# Binder variants against acireductone dioxygenase

The target is acireductone dioxygenase from Schizosaccharomyces pombe.

Target sequence: MRAYIFQDEGDQRKPNDSKIEVSAEDLEAAKVSYRHHDGDLHTFADGLMKEYGFKNRDEVVVSRKGLGDRYDNMVKKFFEEHLHEDEEIRLILDGNGYFDVRSVDDRWVRIFVEKGDLIILPPGIYHRFTTTTDDYIHAMRLFHENPKWIALSRTDSTSEELDARKSYLNSIKKSVYV

Starting minibinder: RRPREGEYYRIVAFNVDDIEDDDGGDYLRVYLTLKDPDGRVLDIETLLLNLNNPEDDQLLFNLLQHGPRFQ

Structure prediction before any mutation:
């Protein structure tokens, strides 16, 4: 697992590595789950659906080769800070990327993901995504039944009012103030 | 079309730079490949999106961000 405090160096796709490591315990305090599997990823996903109760899945490929001139703009859109009302579950099938998540003390944590990495973000956590300078990721997305497909920007005043956001903040409260 | 149990889509978009007859803007072809649990291809749906059309741009973003919606 490779996670560290993000240090803005001008290009979202570069490492932007402050050299301040973030532990598995720190991610767990933010309710972020990380796992890695070295075997067959579709078989692993079948198990995940049974273990976590996911009901649907799909795959998406994002690459500069495919998107051409649209790529830079699309990746910038993915990098807008937002939250969802549902868990975000991503299993990386090929390529790599960065998931940035807000720590319990509201700092950007950058998580490097590559083939075999599973990341699960809780509902209500502010996060963003980018590919690396390799400009390629192939990811499986997993879903619970009836996802809402809503992304709210942090700059949208209604995002802090969501029940999912309030529940998330309550879930991390004891970890921060003890 | 809606996946049956165990079926899933793979979503890939490619720039189509050879549409010269329209003298038009950039086009993307989106492939939605439906697969069975064994990874066998059951169907391939394609969309031709005009990048200068705001509705097509929004559809592309929704497909890549959220996935296809089924009724």

All structures and binding effects here are computed, not measured.

## Step 1: Ile12 and His14

For predicted binding, isoleucine in place of binder Val12 with histidine in place of Phe14 is inconsequential. The new residues lie against target Val61 and Gly66, respectively, as the old ones do. The starting design remains the current lead.

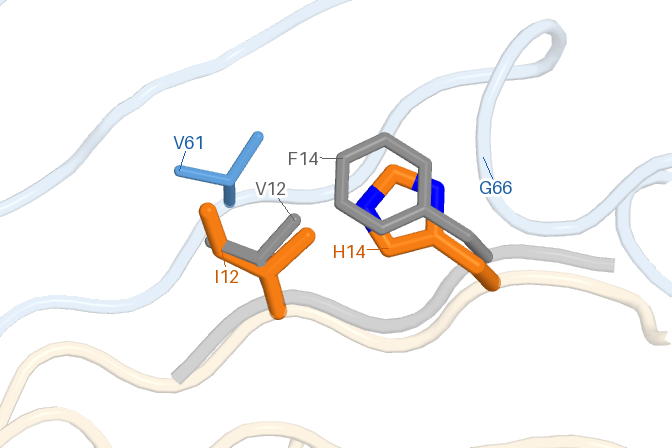
Ile12 and His14 (orange) replace valine and phenylalanine (gray) beside target Val61 and Gly66 (blue). Only one of the repeated predictions is pictured each time, with dashes for its possible hydrogen bonds; some don't hold up in repeat predictions, and the text doesn't count them.

## Step 2: Met60 and Trp65

With methionine in place of Leu60 and tryptophan in place of Gln65, modelled binding trails the current lead's by far. The original helix residues rest on target Met74 and Phe78, respectively. The variant cannot be placed reliably, so crowding by tryptophan's rigid ring is only a guess. Both swaps are dropped.

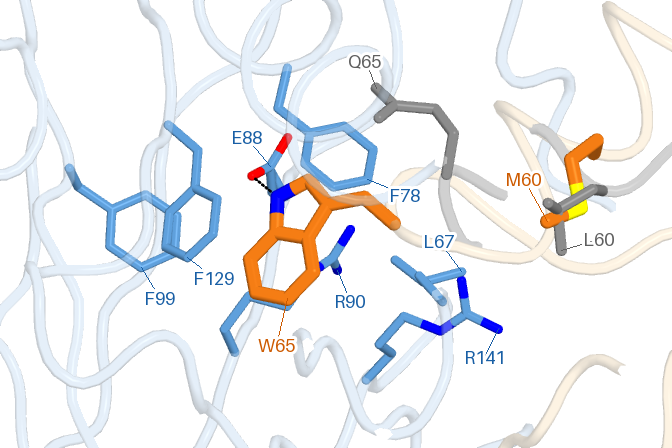
Binder Trp65 and Met60, with target Leu67, Phe78, Arg90 and Arg141.

## Step 3: Lys13, Lys51 and Ile61

Lysines in place of Ala13 and Leu51, with isoleucine in place of Phe61, are predicted to reduce affinity. No dependable complex emerges. In the lead, which stands, Leu51 meets target Arg70, and Phe61 spans target Met74, Lys77 and Phe78. Charge repulsion or lost aromatic packing could be responsible.

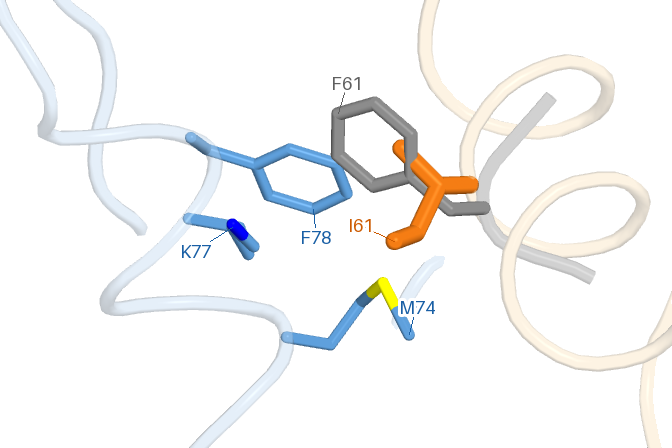
Isoleucine in place of Phe61, with target Met74, Lys77 and Phe78.

## Step 4: Glu65 and Tyr66

For computed binding, glutamate in place of Gln65 with tyrosine in place of His66 makes little difference. Glu65 keeps glutamine's contacts with target Phe78 and Arg141. Tyr66 still leans on target Trp149, trading a hydrogen bond there for one to the target's Ala151 backbone. Neither swap is kept.

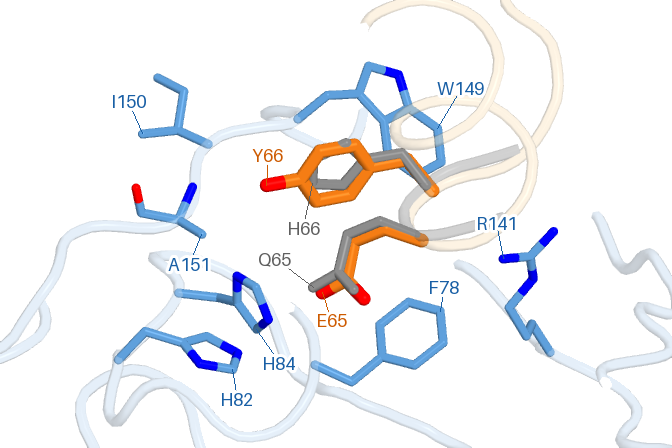
Binder Tyr66 and Glu65, with target Phe78, Arg141, Trp149 and Ala151.

## Step 5: Trp60 and Met65

With tryptophan in place of Leu60 and methionine in place of Gln65, predicted binding resembles the current lead's. Trp60 covers target Met74 as leucine does, while Met65 retains target Phe78 and reaches His82. Position 60 apparently has room for bulk. The lead is unchanged.

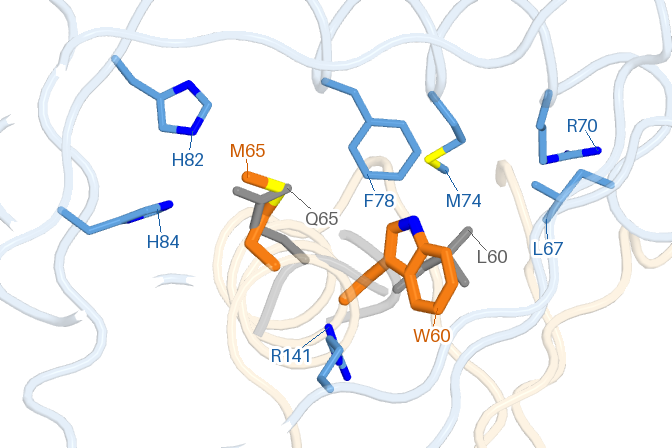
Binder Met65 and Trp60, with target Met74, Phe78 and His82.

## Step 6: Pro15 and Pro69

Prolines in place of Asn15 and Arg69 are predicted to preserve affinity. Pro15, which has no amide hydrogen, loses the backbone hydrogen bond with target Gly66, and Pro69 only grazes target Trp149. New bonds elsewhere, including binder Gln71 to target Asp58, may compensate. The prolines are set aside.

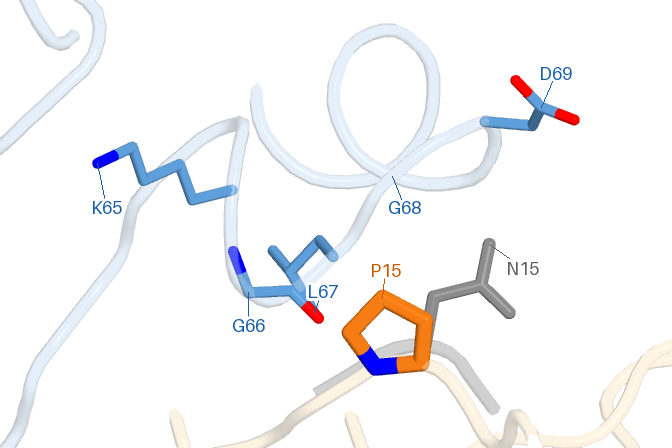
Proline in place of Asn15, with the target's stretch from Lys65 to Asp69.

## Step 7: Glu57 and Phe69

For modelled binding, glutamate in place of Asp57 with phenylalanine in place of Arg69 is neutral. Glu57 holds the salt bridge to target Lys77 but loses that to Arg70. Phe69 takes over arginine's contact with target Trp149. The lead stays.

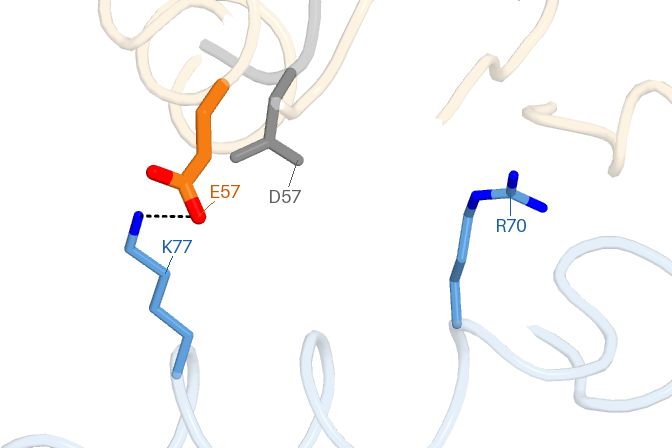
Glutamate in place of Asp57, with target Arg70 and Lys77.

## Step 8: Pro15, Lys65 and Tyr66

With proline in place of Asn15, lysine in place of Gln65 and tyrosine in place of His66, expected binding roughly matches the current lead's. Lys65 adds a salt bridge to target Glu88 and Tyr66 reaches target His84, perhaps offsetting Pro15's lost bond to target Gly66. Nothing carries forward.

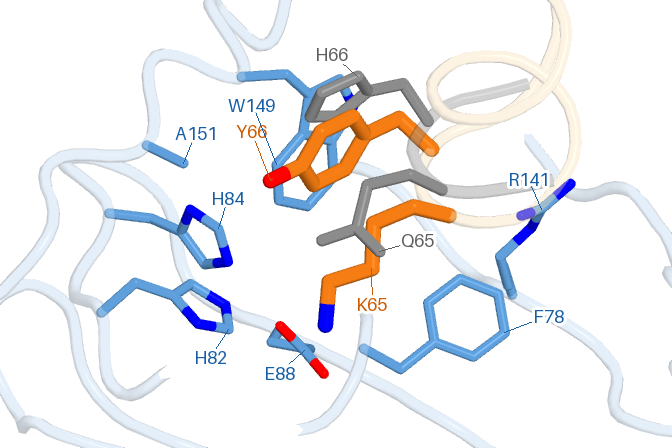
Binder Lys65 and Tyr66, with target Phe78, His84, Glu88 and Trp149.

## Step 9: Arg15, Trp61 and Val66

Arginine in place of Asn15, tryptophan in place of Phe61 and valine in place of His66 are predicted to lower affinity, and are dropped. The old residues contact target Gly66, Phe78 and Trp149, respectively; where the new ones sit is uncertain. Step 3 also replaces Phe61, suggesting a snug site, though neither step isolates it.

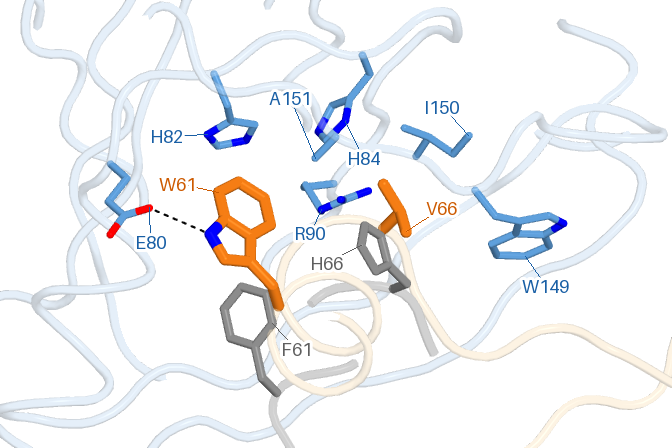
Binder Val66 and Trp61, with target His82, His84 and Trp149.

## Step 10: Glu26 and Ile68

For predicted binding, glutamate in place of Asp26 with isoleucine in place of Pro68 is beneficial. Before and after, loop position 26 has no lasting target contact, and position 68 only brushes target Asp58 and Trp149. The contacts do not explain the gain. This variant becomes the current lead.

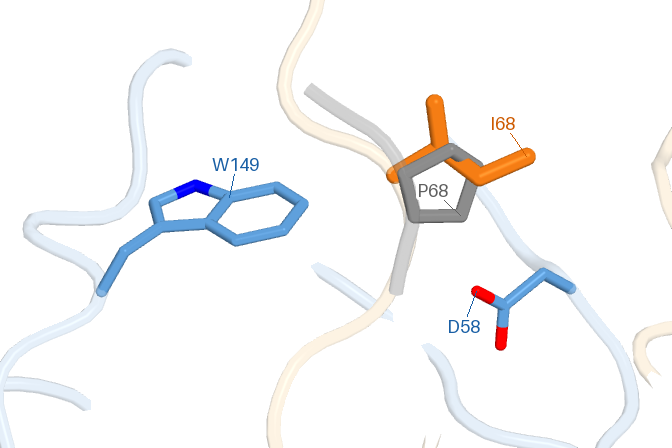
Isoleucine in place of Pro68, with target Asp58 and Trp149.

## Step 11: Trp26, Glu27 and Glu51

With tryptophan in place of Glu26 and glutamates in place of Tyr27 and Leu51, computed binding stays near the current lead's. Trp26 finds no steady partner, Glu27 approaches the like-charged target Asp69, and Glu51 largely gives up leucine's contact with target Arg70. These apparent drawbacks cost little overall, but the lead stands.

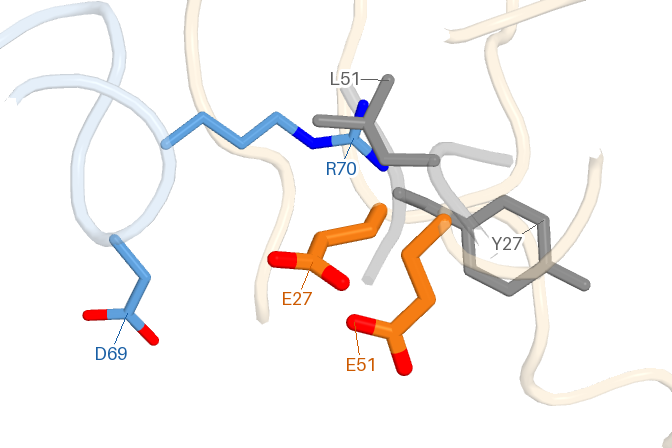
Binder Glu27 and Glu51, with target Asp69 and Arg70.

## Step 12: Glu12, Thr13 and Asn69

Glutamate in place of Val12, threonine in place of Ala13 and asparagine in place of Arg69 are predicted to enhance affinity. Where alanine hardly reaches the target, Thr13 hydrogen-bonds to its Gly66 backbone and nestles against its Leu67. Glu12 and Asn69 maintain contact with target Val61 and Trp149, respectively. Threonine's hydroxyl and methyl may explain the gain, though no variant separates the swaps. All three join the lead.

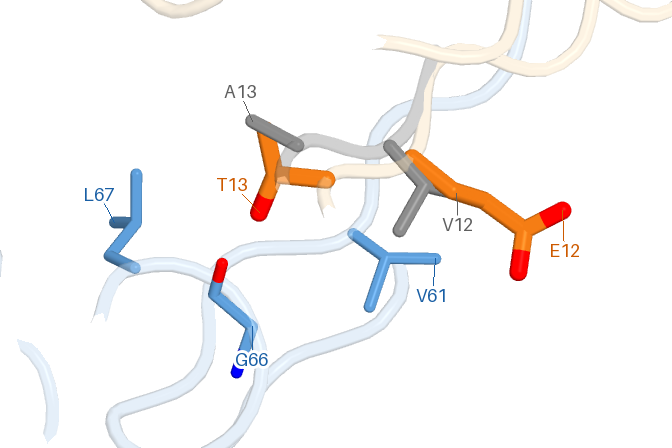
Binder Thr13 and Glu12, with target Val61, Gly66 and Leu67.

## Step 13: Asp26, Met51 and Tyr66

For modelled binding, aspartate in place of Glu26, methionine in place of Leu51 and tyrosine in place of His66 are inconsequential. Met51 stays on target Arg70, and Tyr66 adds contact with target Ala151. Asp26 gains a salt bridge to that arginine as binder Asp57 loses one, possibly an even trade. None is retained.

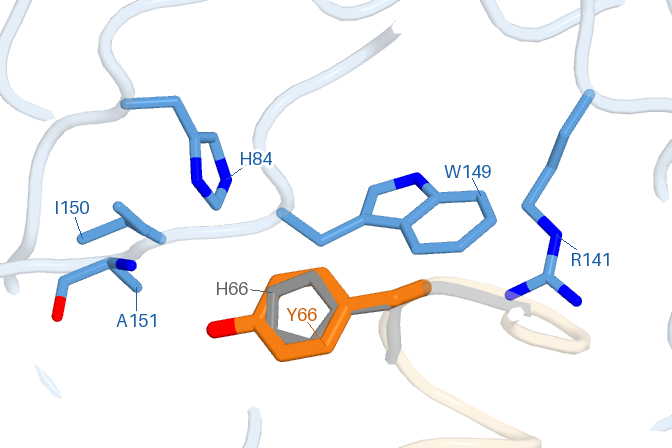
Tyrosine in place of His66, with target His84, Trp149 and Ala151.

## Step 14: Met51 and Glu57

With methionine in place of Leu51 and glutamate in place of Asp57, predicted binding resembles the current lead's. Both swaps conserve the chemistry: Met51 lies along target Arg70, and Glu57 pairs with target Arg70 and Lys77. The lead holds.

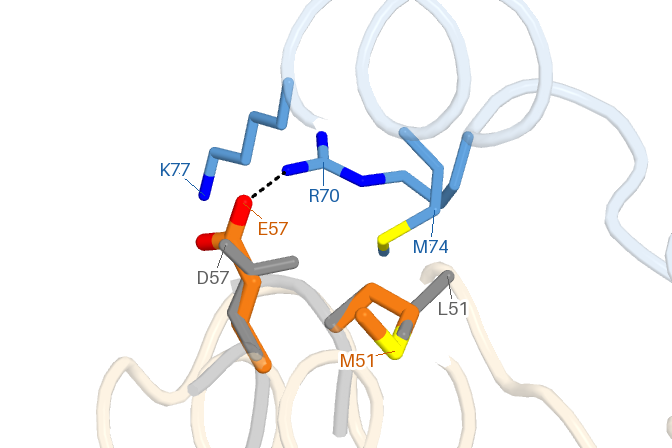
Binder Glu57 and Met51, with target Arg70, Met74 and Lys77.

## Step 15: Glu14 and Met51

Glutamate in place of Phe14 with methionine in place of Leu51 is predicted to raise affinity slightly. Phe14 scarcely meets target Gly66, whereas Glu14 bonds to it backbone to backbone. Target Arg70 gains a hydrogen bond with Met51's backbone and a salt bridge with binder Glu26. Earlier Met51 variants show no gain, so Glu14 or the combination may matter. Both are kept.

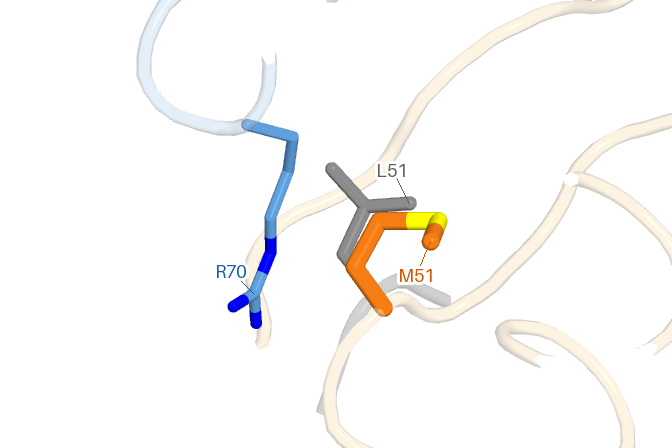
Methionine in place of Leu51, with target Arg70.

## What the predictions favor

The step 15 variant ranks highest, with predicted binding far better than the start's and a moderately confident interface. It carries Glu12, Thr13, Glu14, Glu26, Met51, Ile68 and Asn69.

Final sequence: RRPREGEYYRIETENVDDIEDDDGGEYLRVYLTLKDPDGRVLDIETLLLNMNNPEDDQLLFNLLQHGINFQ

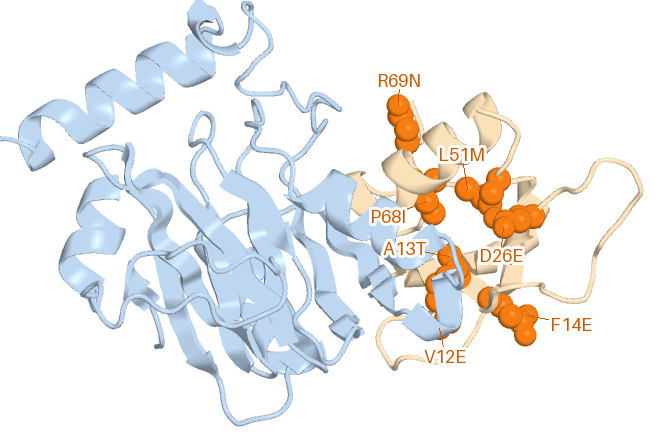
The final complex, with the target pale blue, the binder pale orange and side chains that differ from the start as orange spheres.

The predictions favor a binder strand whose backbone pairs with target Glu59, Val61 and Gly66 through positions 9, 11, 14 and 15. Small, polar threonine appears to suit position 13.

On the binder helix, they favor hydrophobic residues at 60, 61 and 64 against the target patch around Met74 and Phe78, and an acid at 57 facing target Lys77. Backbone groups at 63 to 65 hold target Arg141, and position 65 accepts flexible side chains of varied charge. Histidine or tyrosine at 66 covers target Trp149, while position 69 is permissive. Met51 and an acid at 26 engage target Arg70.

The combinations to avoid are tryptophan at 65 with methionine at 60, and replacement of Phe61 alongside lysines at 13 and 51 or alongside arginine at 15 and valine at 66. Each is predicted to weaken binding, though no single swap can be blamed with certainty.